Shaping a minibinder for a DinB-like protein

A phenylalanine sits near the end of a short helical stretch in our target, a DinB-like domain-containing protein from Gemmatimonadota. Leucines, methionines and a proline-rich loop lie around it, making a largely greasy patch dotted with threonines. A 65-residue minibinder meets this patch with two helices and an N-terminal loop.

The target sequence: MKTLLEPADLESALERIARIRPDTPRRWGRMTPHGMVCHLTDAFLGCLGDRPIPDHSTLLGRTAMRFVAATVPMPWPRGVATVAEADQEKSGTQPGDFAEDVQKLREVTEAFVSRLDPETMRHPIFGRMSRAQWGRWGYRHIDHHARQFGL

The starting binder: EPPLVNVTPEQLRAMRKFYKTDQKHLASYRRKAKSKKLSKEKRAFYRNQARILARILRRMKRYLQ

Every structure and binding outcome here is a computational estimate, and none has been measured. Each round makes a change to the binder's parent sequence, meaning the best design so far, and is judged against it.

We begin with Q49Y. In the binder's second helix, Gln49 hydrogen-bonds to the target's Thr58 and rests against its Leu60. Computed binding goes down sharply, so the parent sequence stays. The variant cannot be placed on the target with confidence. A rigid tyrosine ring may be unable to put its polar tip where the flexible glutamine does.

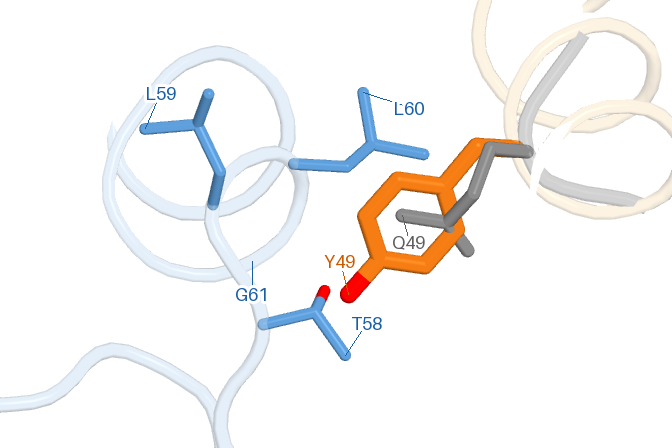
Q49Y laid onto the earlier pose near target Thr58 and Leu60, with the old side chain gray, the new one orange and target residues blue. Only one of the repeated predictions is pictured each time, with dashes for its possible hydrogen bonds; the description keeps to bonds found in a majority of the models.

Round two tries Y63R at the end of the same helix, where the binder's Tyr63 lies on target Met74 and Pro75. The change is expected to hurt badly and is dropped. Arginine only grazes those two residues, and its charged tip is probably a poor substitute for a broad ring on such a nonpolar surface.

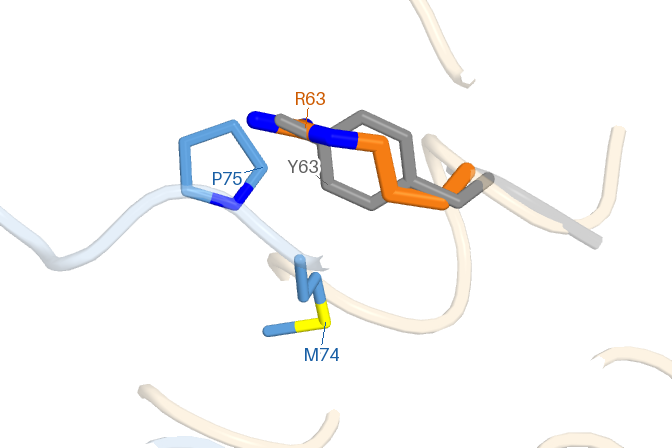
Y63R beside target Met74 and Pro75.

F18V moves to the first helix, where the binder's Phe18 presses on target Ala64 and Phe67. The variant outperforms in silico and becomes the parent sequence. Valine keeps both partners while its neighbors rearrange. The binder's Gln11 leaves target Pro73 for Val72 and a hydrogen bond to the Thr71 backbone, the binder's Met15 trades target Val72 for Met74, and the binder's Pro2 lets go of target Pro75. The smaller side chain may allow the helix to settle more comfortably around the target's phenylalanine.

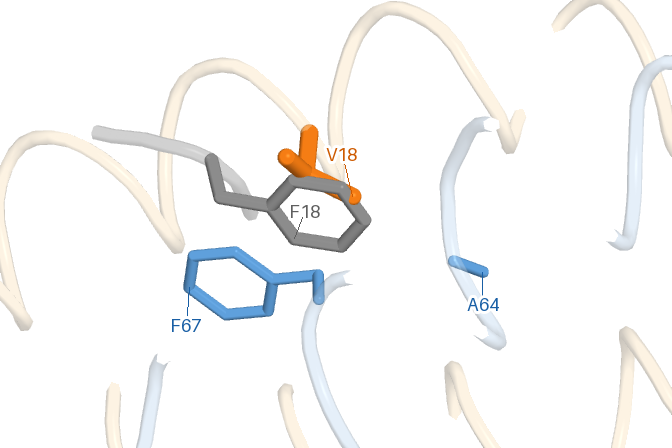
F18V next to target Ala64 and Phe67.

Next is Q11W, which replaces the binder glutamine now touching the target's Val72 and the backbone of its Thr71. This is predicted to destabilize the complex severely, and it is not kept. No reliable binding arrangement emerges. Tryptophan may be too bulky to take up glutamine's position along the target loop.

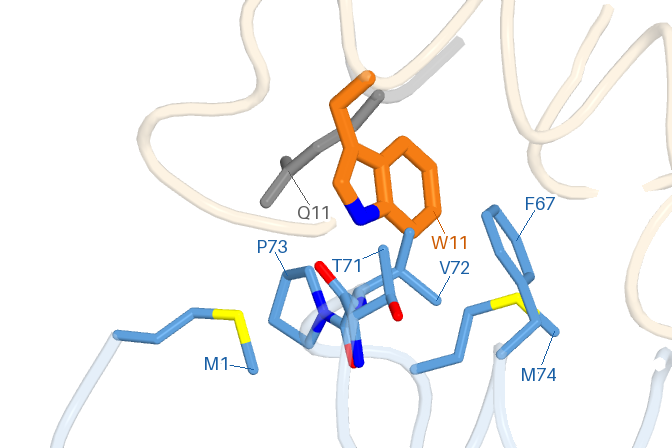
Q11W laid onto the earlier pose near target Thr71, Val72 and Pro73.

Round five is M60R. The binder's Met60, in the second helix, spans target Phe67 and Met74. With arginine there, computed binding falls steeply, and methionine stays. The model cannot settle on how the chains meet. A plausible cause is the cost of putting a charge between two hydrophobic side chains, where water has little access to it.

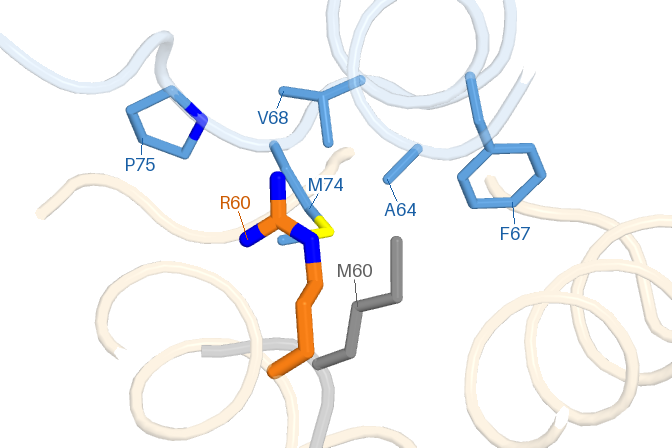
M60R laid onto the earlier pose near target Phe67 and Met74.

M60A swaps that same methionine, with its contacts to target Phe67 and Met74, for a small nonpolar residue. It underperforms in silico by a wide margin and is set aside. Its placement is uncertain too. Charge therefore cannot be the whole story at this position, which seems to need enough side chain to fill the space.

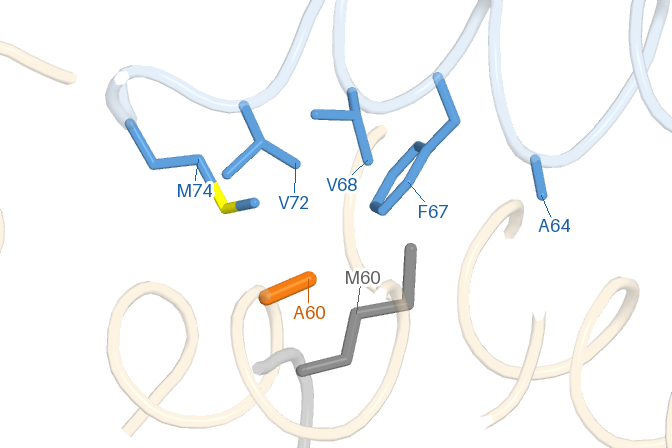
M60A with target Phe67, Val68 and Met74.

Y29G removes a side chain from the first helix. The binder's Tyr29 leans on target Leu60 and hydrogen-bonds to its backbone. The change is expected to hurt, and the parent sequence stands. Glycine hardly reaches that leucine. Small shifts follow: the binder's Asp22, His25 and Phe45 pick up contacts, while its Gln49 loses the bond to target Thr58 and its Ile52 and Ile56 slip off target Leu60 and Ala64, respectively. The ring probably helps hold this end of the interface together.

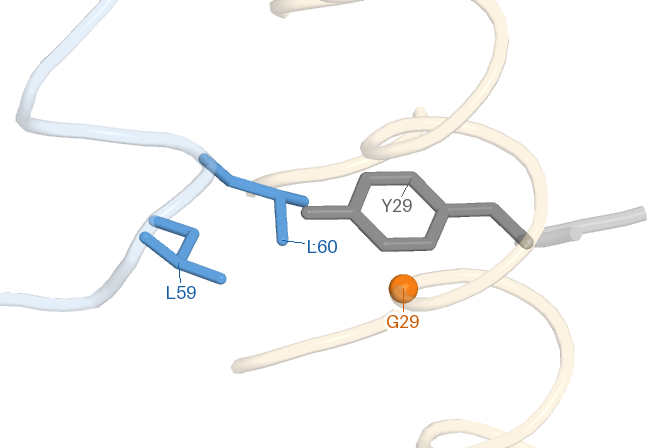
Y29G beside target Leu59 and Leu60.

R55G does the same in the second helix, where the binder's Arg55 hydrogen-bonds to the backbone of target Arg78. Computed binding goes up, and the change joins F18V in the parent sequence. Glycine makes no lasting contact with the target, so the contacts do not explain the gain. Removing a positive charge from beside a target arginine might help, but that is a guess, and glycine usually makes a helix less stable.

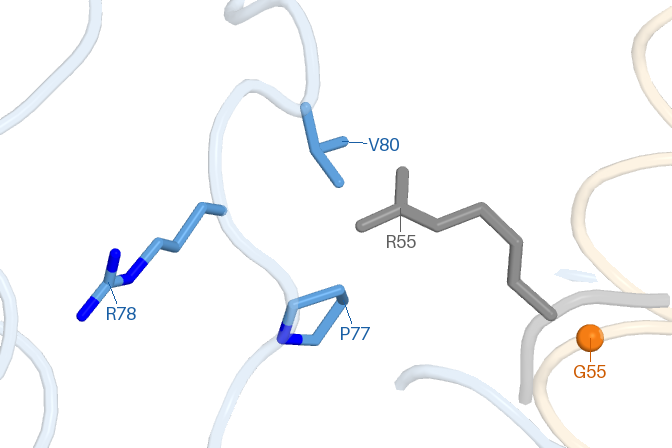
R55G near target Pro77, Arg78 and Val80.

Round nine brings H25Y, at a first-helix position where the binder's histidine rests on target Leu59. A large destabilization of the complex is predicted, so histidine remains. Tyrosine still touches the same leucine, and the contacts offer no clear reason for the drop. The longer ring may fit less well here.

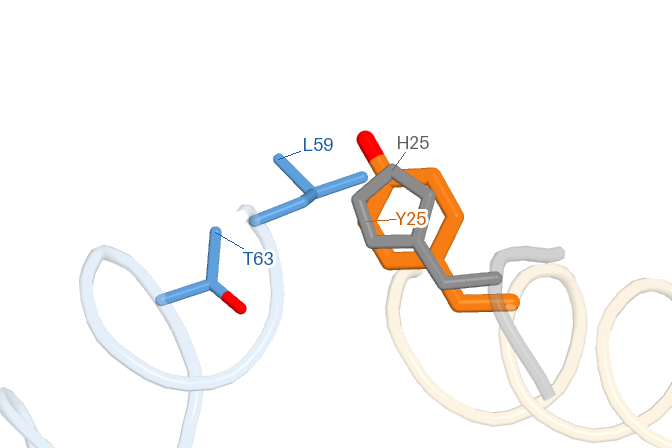
H25Y with target Leu59 and Thr63.

I56T alters a second-helix isoleucine that sits against target Ala64 and Met65. The variant falls far short of the parent sequence in silico and is discarded. It has no dependable modelled position on the target. Threonine is branched like isoleucine but shorter and polar, so it likely gives up hydrophobic packing while bringing a hydroxyl into a greasy spot.

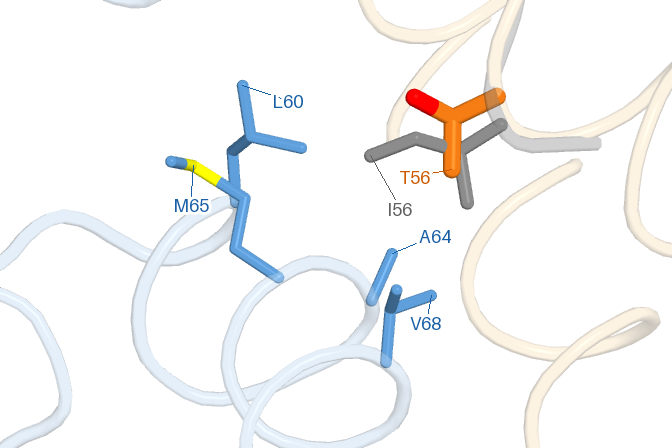
I56T laid onto the earlier pose near target Ala64 and Met65.

Q11V returns to the binder's Gln11, which touches target Val72 and bonds to the Thr71 backbone. Computed binding drops a long way, and the change is not adopted. Valine keeps the Val72 contact but has no side-chain group for a hydrogen bond, and the binder's Met60 also loses touch with target Met74. As both a large and a small replacement fare poorly, bulk alone is unlikely to be the issue.

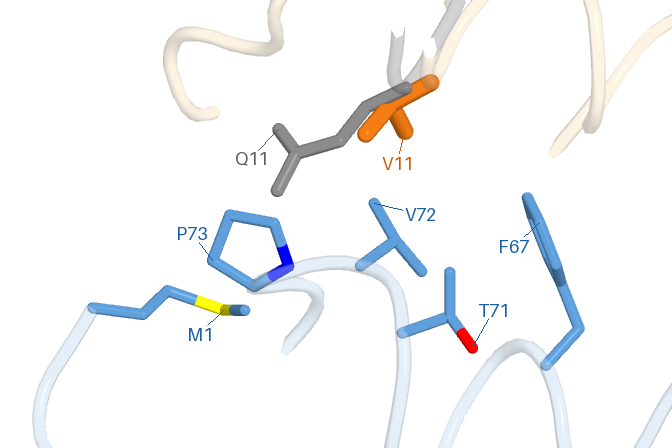
Q11V near target Thr71, Val72 and Pro73.

Q11H offers a polar ring in place of the same glutamine, against target Thr71 and Val72. This too is expected to hurt greatly, leaving the parent sequence as it is. Histidine nestles against target Val72 and Pro73 without making the backbone bond. Taken together, the variants suggest that glutamine's slim shape, reach and amide tip suit this loop in a way that polarity alone does not reproduce.

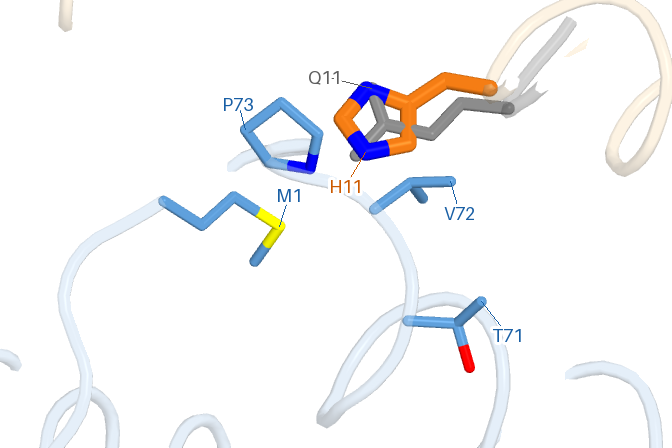
Q11H beside target Thr71, Val72 and Pro73.

Round thirteen applies Y63R again, now to a parent sequence carrying F18V+R55G, in which the binder's Tyr63 rests on target Met74. It underperforms heavily in silico and is rejected. This time the complex cannot be modelled with confidence. The apparent mismatch between arginine and this nonpolar loop persists in the new background.

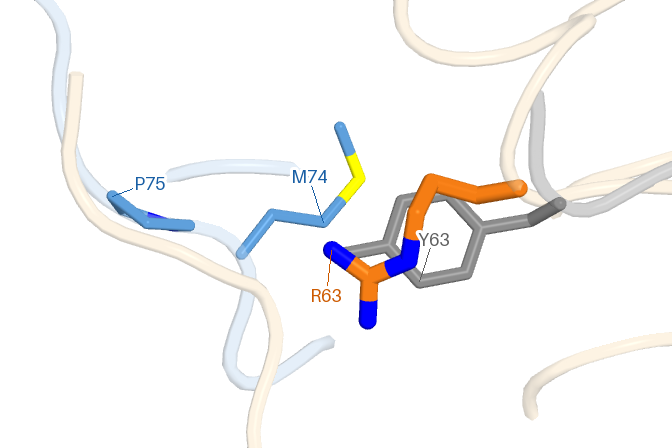
Y63R laid onto the earlier pose near target Met74 and Pro75.

M60F puts an aromatic ring where the binder's methionine bridges target Phe67 and Met74. The change is predicted to destabilize the complex strongly and goes no further. Again there is no trustworthy arrangement to inspect. With charged, small and aromatic replacements all faring badly, the likeliest reading is that this space calls for a nonpolar chain that can bend to fit it.

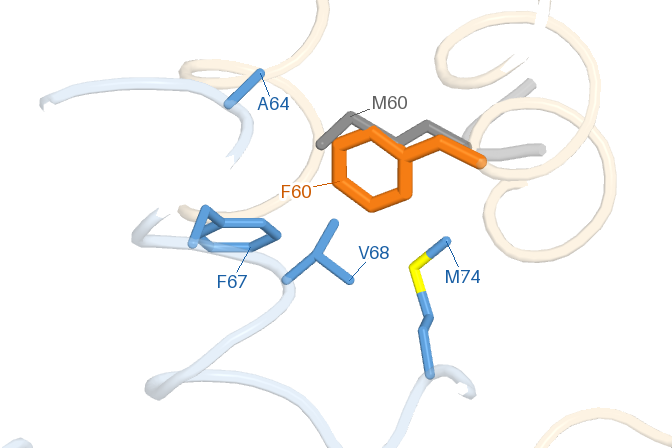
M60F laid onto the earlier pose near target Phe67 and Met74.

D22Q concerns the first helix, where the binder's Asp22 hydrogen-bonds to target Thr63 and the backbone of Ala64. Computed binding goes up substantially, and the parent sequence becomes F18V+D22Q+R55G. Glutamine keeps the bond to Thr63 and lies against Ala64 instead of bonding to it. Elsewhere, the binder's Gln11 regains target Pro73 and its Tyr29 loses the bond to the target's Leu60 backbone. The benefit may come from keeping a polar partner for the threonine without holding a full charge against a mostly nonpolar surface.

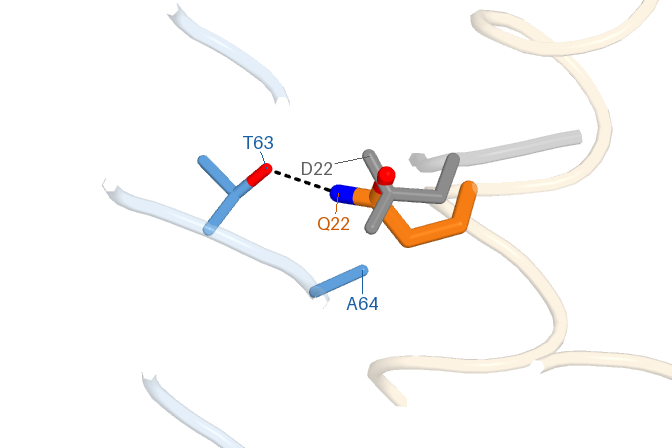
D22Q with target Thr63 and Ala64.

Y63L follows, exchanging the binder tyrosine on target Met74 for a smaller hydrophobic residue. It is expected to hurt considerably, so tyrosine is retained. Leucine still meets Met74, but the binder's Val5, Val7 and Gln11 lose their contacts with target Pro75, Pro73 and Val72, respectively. Since neither arginine nor leucine serves, the ring itself may matter, perhaps by helping to seat the binder's N-terminal region on the target loop.

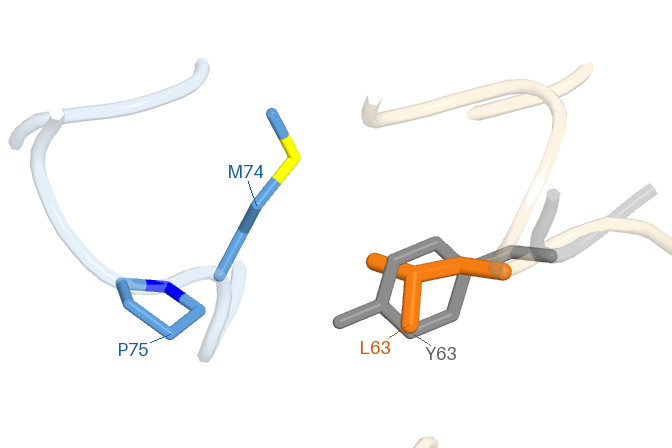
Y63L beside target Met74 and Pro75.

Q22L replaces the binder's recently acquired Gln22, which bonds to target Thr63 and touches Ala64. In silico the variant underperforms by a large amount, and glutamine stays. Leucine keeps the Ala64 contact but cannot make the hydrogen bond, and the binder shifts on the target. It finds new contacts at target Leu60, Ala64 and Val80, while its Val5 and Gln11 lose contacts along the proline-rich loop. Simply removing aspartate's charge is apparently not enough: the position seems to prefer a side chain that is both neutral and able to hydrogen-bond.

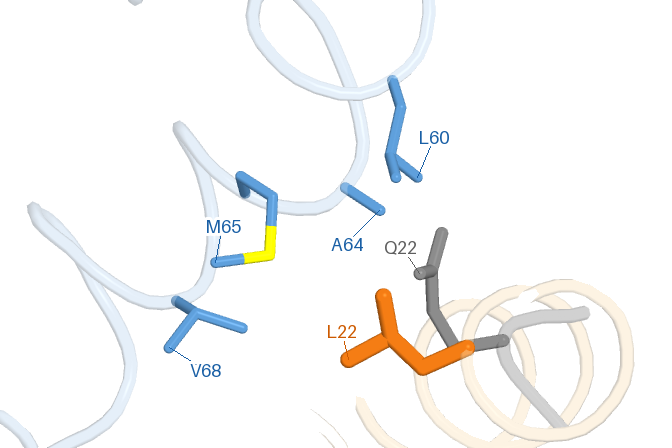
Q22L, with the old binder laid onto the new pose, near target Leu60, Ala64, Met65 and Val68.

Round eighteen is M15F. The binder's Met15, in the first helix, now touches target Phe67, Val72 and Met74. Computed binding declines markedly, and the parent sequence is unchanged. Phenylalanine reaches the same partners, but the binder's Val5 comes away from target Pro73 and Pro75. The stiff, wide ring may crowd the spot and nudge the neighboring loop aside.

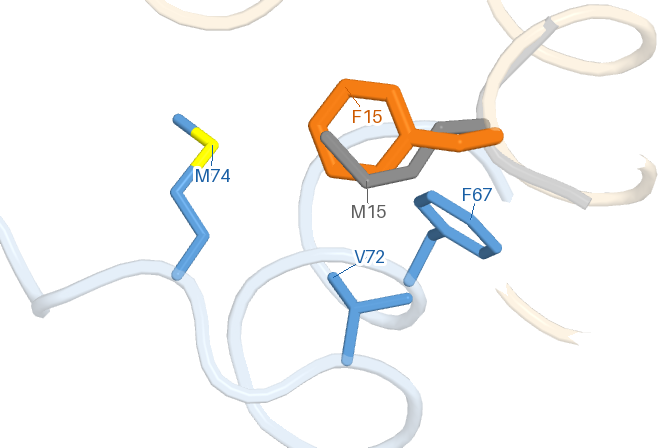
M15F among target Phe67, Val72 and Met74.

M15L tries a branched aliphatic residue in place of that methionine, against the same target Phe67, Val72 and Met74. Computed binding is essentially level, and the parent sequence keeps methionine. Leucine touches Phe67 and Val72 but no longer Met74. The position seems to tolerate a nonpolar side chain of about methionine's size, even without that last contact.

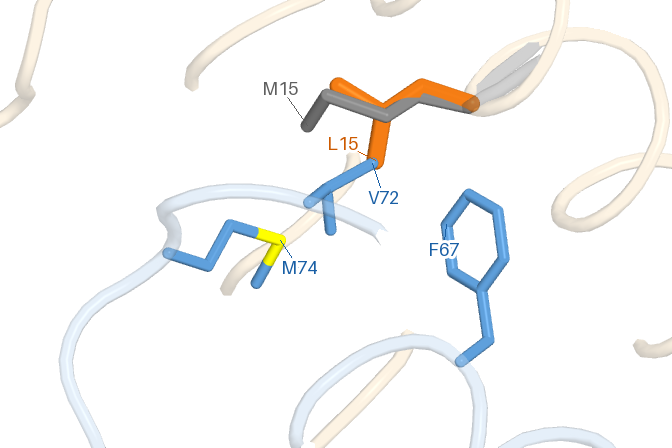
M15L among target Phe67, Val72 and Met74.

The best design overall carries F18V+D22Q+R55G. It is predicted to bind far better than the starting binder, and its interface is modelled with confidence.

Its sequence: EPPLVNVTPEQLRAMRKVYKTQQKHLASYRRKAKSKKLSKEKRAFYRNQARILAGILRRMKRYLQ

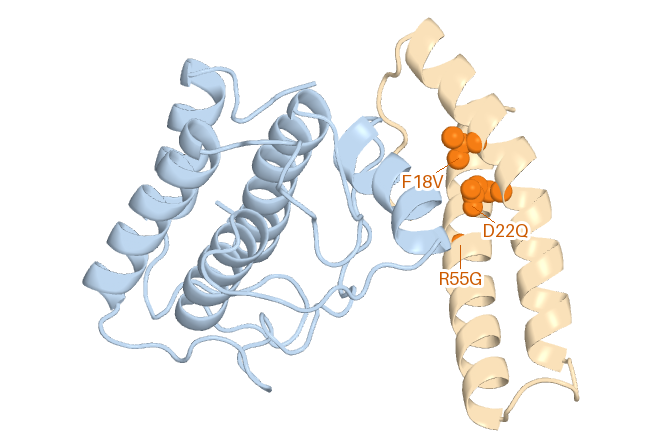
The whole final complex, with the target pale blue, the binder pale orange and the side chains that differ from the start as orange spheres.

What the predictions favor for this target is a closely fitted hydrophobic center. Around target Phe67 and Met74, that means methionine at binder position 60, methionine or leucine at 15, and the compact valine at 18. Isoleucine at binder position 56 covers target Ala64 and Met65, and tyrosine at 63 lies on target Met74. Aromatic rings at binder positions 15, 18 and 60 score below these aliphatic choices, and arginine at 60 or 63, alanine at 60, leucine at 63 and threonine at 56 are all to be avoided.

Around that center, the predictions favor glutamines: binder Gln22 for a hydrogen bond to target Thr63, Gln49 for one to target Thr58, and Gln11 along target Val72 and Pro73, though its bond to the Thr71 backbone does not appear in every model. Rings or purely greasy side chains, wherever tried in their place, are expected to cost a great deal. Near target Leu59 and Leu60, binder His25 is preferred to tyrosine and Tyr29 to glycine. At binder position 55, glycine is favored over arginine despite giving up a hydrogen bond, a reminder that fit and chemistry appear to matter more here than simply adding contacts.